A patch of protein that mixes charged and oily side chains poses an awkward problem for a binder, which has to cover the hydrocarbon without stranding the charges beside it. This site, on a DUSAM domain-containing protein from Corallococcus sicarius, was such a patch: helices carrying arginines, glutamates and leucines, next to an acidic N-terminal loop. Every structure and change in binding described here was computed by a prediction model, not measured.

Target sequence: MAEDVDWEEVRRLAARVEAGEALTLTSDVRELLLRAARQVAIPDADALVAVNDVATATTLLREARARIREGSIRLSRTRLRADDLARNGDVAGARKLLEDLLAVEEIPLYRELAEIELEGLD

Starting minibinder: MLTRREFLRIMFQKLFLPVVELDKKYDELASKKSEEELEKLKEDEIEKLFDSFIKDVNKFDRANQ

The binder laid two helices across the site. Mutations were always in the binder, and each variant was compared with the parent sequence, the best design up to that point.

The first variant combined F16H, E43D and N58Q. In helix 1, F16 had rested on target S76, R79 and L80. In helix 2, E43 had formed salt bridges with target R69 and R77, and N58 had hydrogen-bonded to the target's V5 backbone. The variant came out ahead in the prediction and became the parent. H16 reached target D83, D43 kept the R77 bridge, and Q58 added a backbone hydrogen bond to target W7. Better polar pairing may have helped, though no single mutation could be credited.

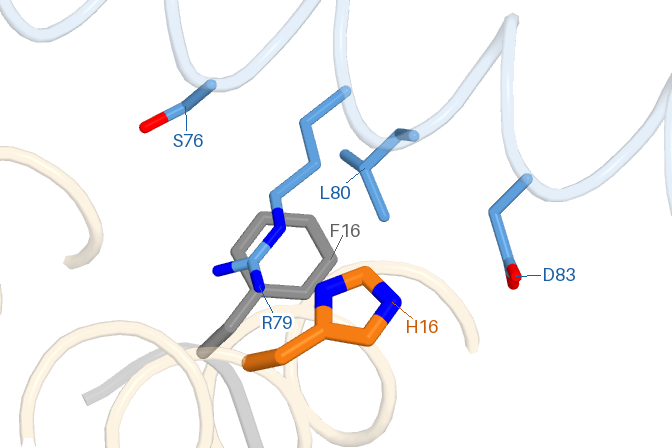
F16H near target S76, R79, L80 and D83, with the old side chain gray, the new one orange and target residues blue. In every panel, a dashed line is a polar contact in that particular model; some don't hold up in repeat predictions, and the text doesn't count them.

Next came Q13N, K42M and D51Q. Q13 had grazed target R79, K42 had no steady partner, and D51 had paired with target R11. This scored far below the parent, with no reliable pose to show why.

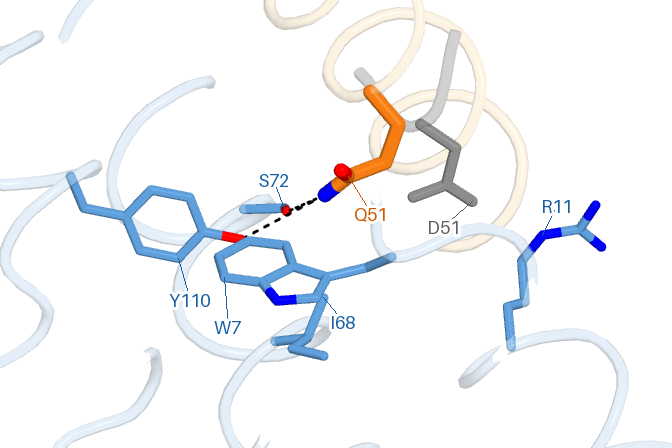
D51Q with target W7, R11, I68, S72 and Y110.

E39D, D51N and I54V altered two acids that bridged to target R77 and R11, and an isoleucine lying against target W7, L109 and Y110. The trio fell far behind in the prediction. Its placement was too uncertain to single out a cause.

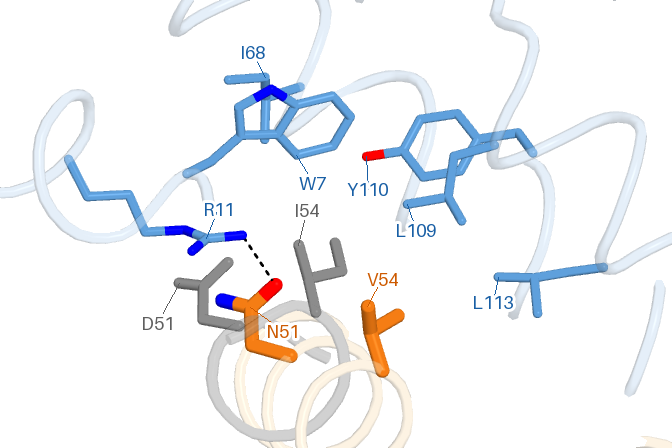
I54V and D51N with target W7, R11, L109 and Y110.

R4W replaced the binder's salt bridge partner for target E112, while E39D shortened its partner for target R77. The pair scored far below the parent and could not be placed confidently. Disturbing a charge pair on each helix may have been too much.

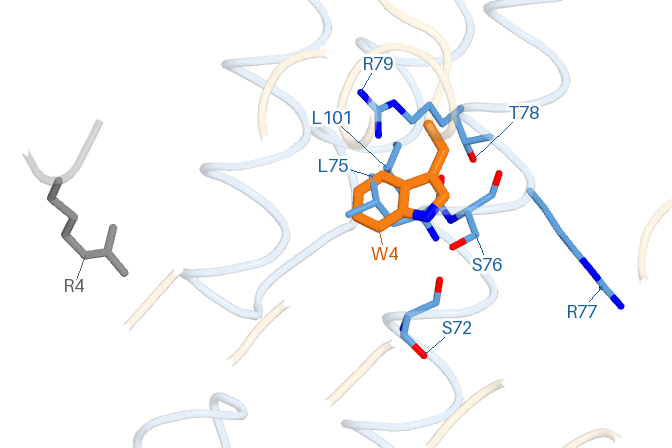
R4W laid onto the parent's pose, near target L75, S76, R77 and R79.

Q13N, at the faint contact with target R79, was then paired with D44N, at a salt bridge to target R69. The prediction put this far behind, without a dependable pose. Neutralizing D44 beside the target's arginines was a plausible but unproven cause.

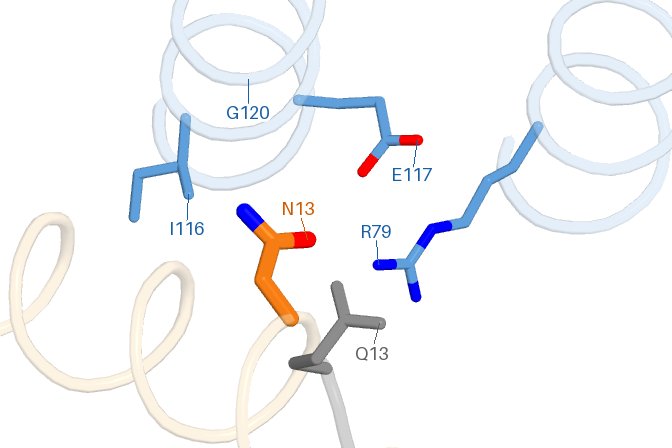
Q13N laid onto the parent's pose, near target R79, I116 and E117.

R4N and R5L removed arginines paired with target E112 and E119, and I54V trimmed the contact with target W7, L109 and Y110. The variant scored far below the parent, and no trustworthy pose emerged. Helix 1 may have needed its positive charge opposite those glutamates.

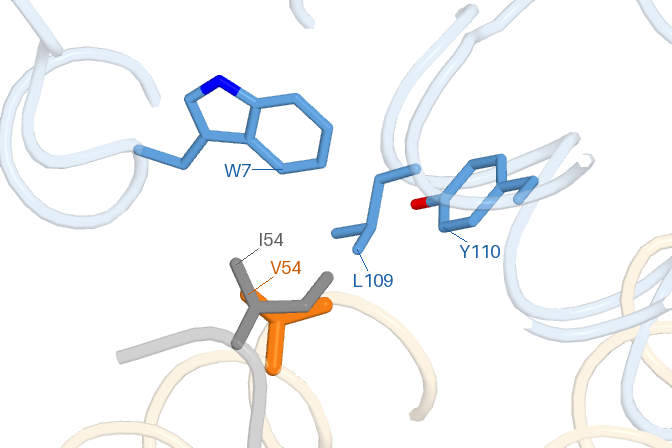
I54V laid onto the parent's pose, beside target W7, L109 and Y110.

F50A removed a ring nestled among target S72, L75, Y110 and L113, and Q58E put a charge where glutamine had bonded to the target's loop backbone. This came out far behind in the prediction. The binder adopted a different pose, with neither new residue in steady contact. Alanine probably left a gap, and the acidic loop may have repelled glutamate.

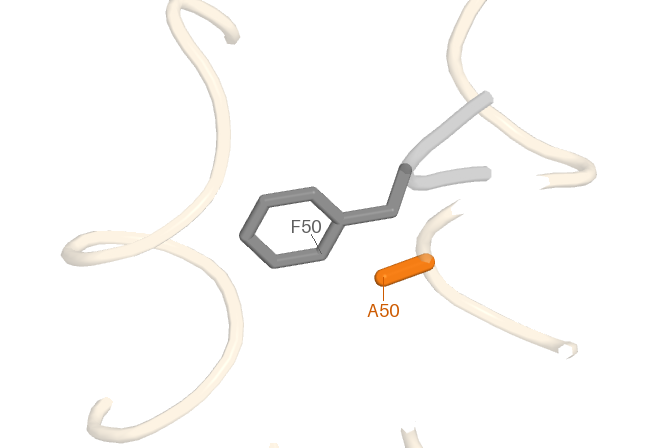
F50A, with the old binder laid onto the new pose.

K42M and D61A changed two helix 2 residues that had no steady hold on the target. Together they scored above the parent and were carried forward. M42 settled against target R77 and A61 against target D4, which also gained a bridge from binder R4. Each mutation removed a charge near a like charge on the target, a possible source of the gain.

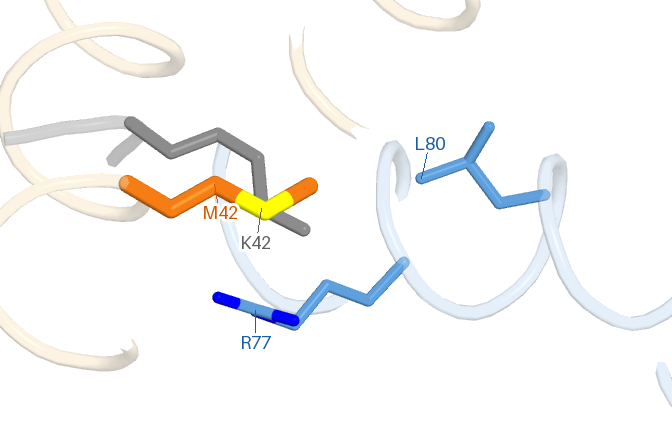
K42M beside target R77 and L80.

In helix 1, L8M altered a leucine lying on target E112, L113 and I116, and Q13I removed a hydrogen bond to target R79. The result was far behind in the prediction. The pose shifted, M8 lost steady contact and I13 only brushed target L80. Either the leucine's shape or the polar bond may have kept the helix in register.

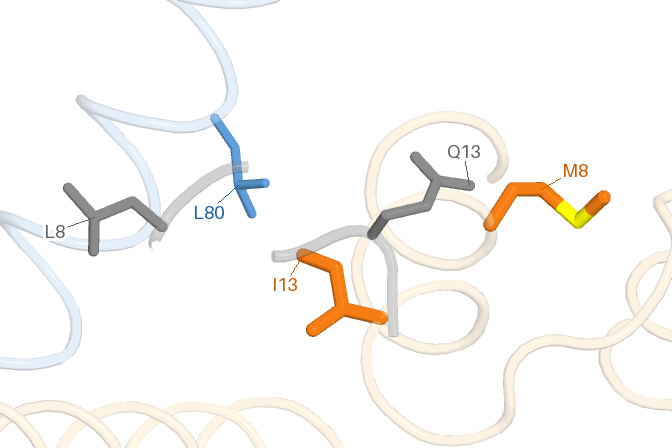
L8M and Q13I near target L80, with the old binder laid onto the new pose.

E39Y and A61L enlarged residues that had, respectively, made a backbone hydrogen bond with target R77 and touched target D4. They scored far below the parent. Y39 lay on R77 while binder M42 lost that contact, and L61 hardly met the loop. The extra bulk apparently bought no better fit.

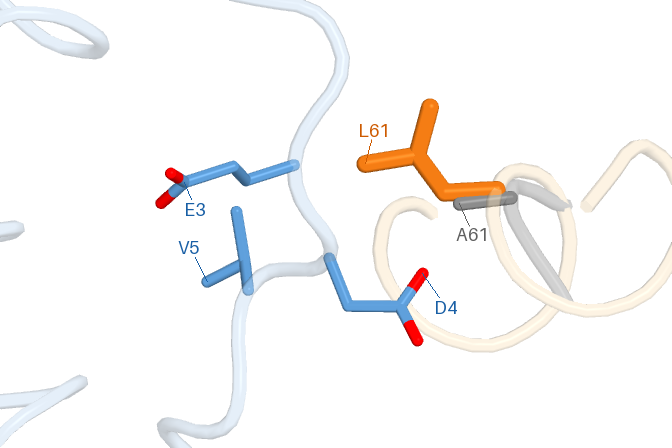
A61L beside target E3, D4 and V5.

H16Q, E39Q and F50L followed. H16 had hydrogen-bonded to target D83, E39 had contacted target R77, and F50 had occupied its hollow beside target Y110. The variant came out behind in the prediction. In a shifted pose, neither glutamine held a partner, and L50 touched only target S72 and L75. The two rings may have supplied shapes their replacements could not match.

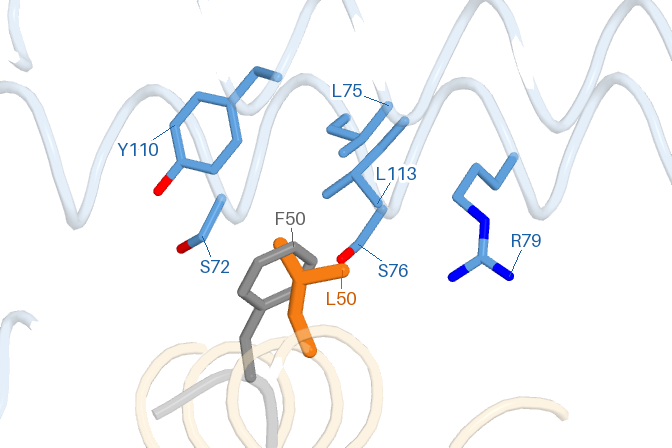
F50L among target S72, L75, Y110 and L113.

R9K, D23E and D43H changed residues that had met target I116 and E119, L80, and I73 and R77, respectively. This scored far below the parent. K9 and H43 kept their isoleucine contacts but lost the salt bridges, and E23 scarcely reached L80. Packing alone seemed a poor substitute for those charge pairs.

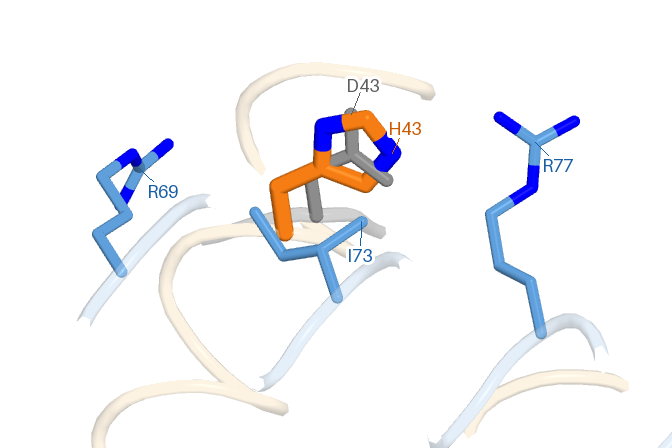
D43H with target R69, I73 and R77.

R5V removed an arginine bridging target E112 and E119, while H16K replaced the partner of target D83. The prediction placed the pair far behind. The binder slid, leaving V5 near target D84 and K16 without steady contact. Helix 1 had probably lost an anchor, and lysine may have been unwelcome beside target R79.

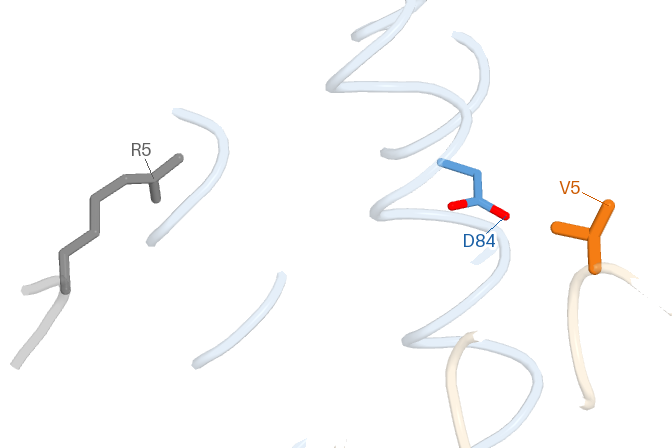
R5V near target D84, with the old binder laid onto the new pose.

L17A changed a residue with no steady target contact, and F50H changed the ring against target S72, L75, Y110 and L113. This variant scored above the parent and replaced it. A17 stayed out of contact, while H50 traded oily neighbors for hydrogen bonds to the target's S72 backbone and S76. Binder V19 and I46 also met S76. Histidine likely suited the hollow's polar rim while preserving a ring, although L17A could have contributed indirectly.

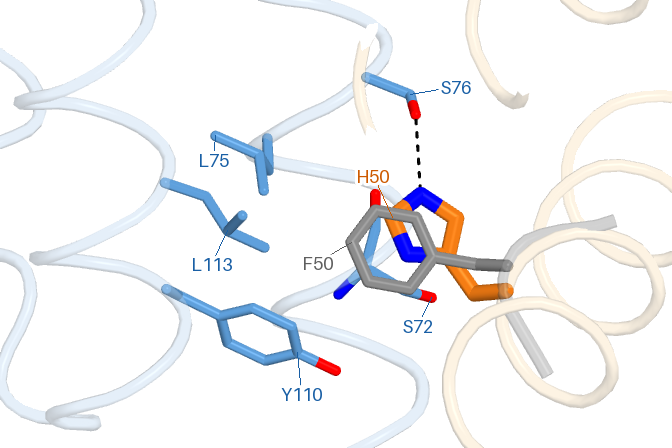
F50H among target S72, L75, S76, Y110 and L113.

V20Y enlarged a residue just within reach of target L80, and E47W replaced a glutamate bridging target R65 and R69. They came out behind in the prediction. Y20 reached target L80 and R87, and W47 spread across target R65, I68, R69 and S72. The added surface apparently did not repay the lost bridges or the loosened packing at binder H16 and V19.

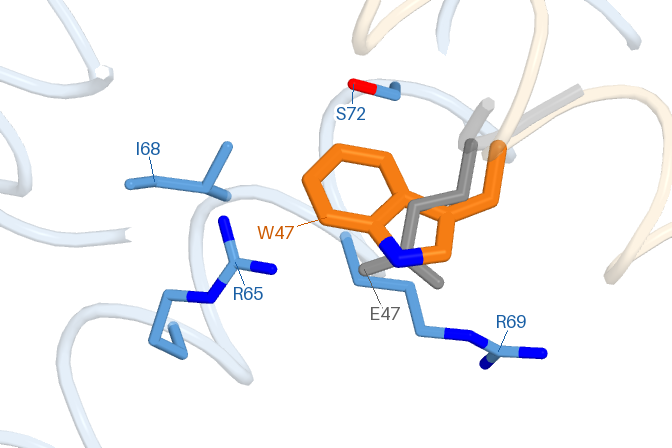
E47W against target R65, I68, R69 and S72.

Q13N and D51Q returned, this time with E39K. Q13 had hydrogen-bonded to target R79, E39 had made a backbone bond with target R77, and D51 had touched target R11 and bridged to R65. The combination scored above the parent and was kept. N13 retained the R79 bond and Q51 stayed against R11, but K39 put a positive charge near R77. The contacts did not explain the gain. Still, two mutations from an earlier setback had proved acceptable in different company.

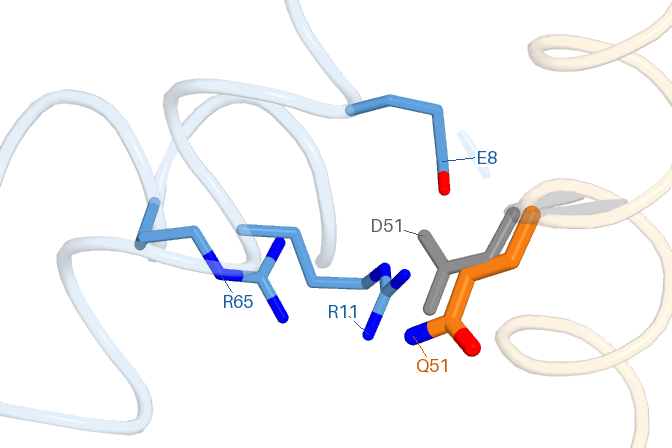
D51Q with target E8, R11 and R65.

R5E reversed the charge paired with target E119, F12W enlarged a ring on target L75, R79 and L113, and I54A cut back the contact with target V5 and W7. This landed far behind in the prediction. W12 kept its neighbors and added a hydrogen bond to target E117, but E5 now faced a like charge and A54 barely reached its partners. Repulsion and lost packing were the likelier costs.

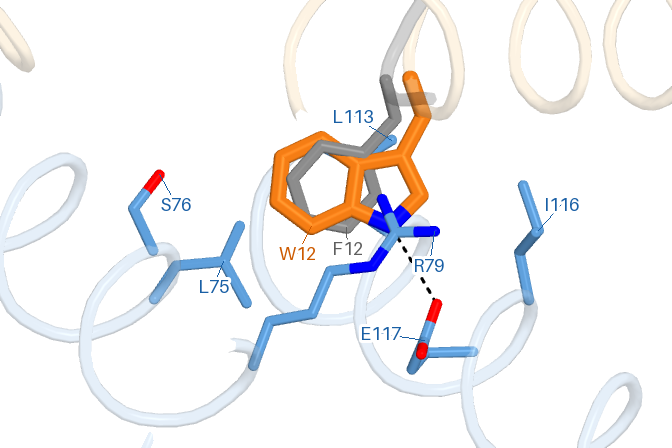
F12W among target L75, R79, L113 and E117.

R4H, E47W and I54V changed the bridges to target D4 and E112, the bridges to target R65 and R69, and the packing on target V5 and W7. The variant scored about level with the parent, which stayed in place. H4 hydrogen-bonded to E112, W47 lay along both arginines and target I68, and V54 still touched W7. New contacts may have offset the missing salt bridges.

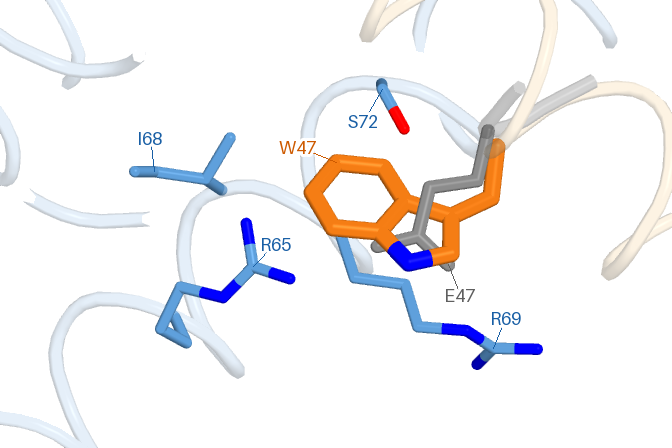
E47W beside target R65, I68, R69 and S72.

The best design was therefore the Q13N, E39K and D51Q variant, which also carried F16H, E43D, N58Q, K42M, D61A, L17A and F50H. It scored far above the starting binder, with a confidently predicted interface.

Final sequence: MLTRREFLRIMFNKLHAPVVELDKKYDELASKKSEEELKKLMDDEIEKLHQSFIKDVQKFARANQ

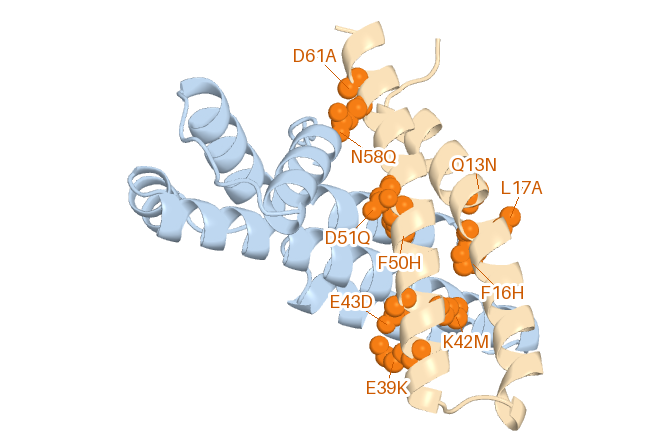
The final complex, with the target pale blue, the binder pale orange and side chains changed from the start as orange spheres.

The predictions favored a hydrophobic center with carefully matched polar edges, though mutations always came in groups, so each preference was an inference. On helix 1, that meant binder L8 and F12 covering the surface around target L113, arginines at 5 and 9 facing target E119, and hydrogen-bonding side chains at 4 and 13 for target E112 and R79. Histidine suited position 16, beside target D83, and position 50, beside target S72 and S76.

On helix 2, the predictions favored acids at 43 and 44 facing target R77 and R69, with some latitude at 47. Along the target's N-terminal stretch, they favored a branched hydrophobe at 54, glutamine at 58 and a small neutral residue at 61. The changes to avoid were stripping the positive charge from position 5, giving up the rings at 16 or 50, cutting 54 down to alanine, and placing acids against the target's acidic loop.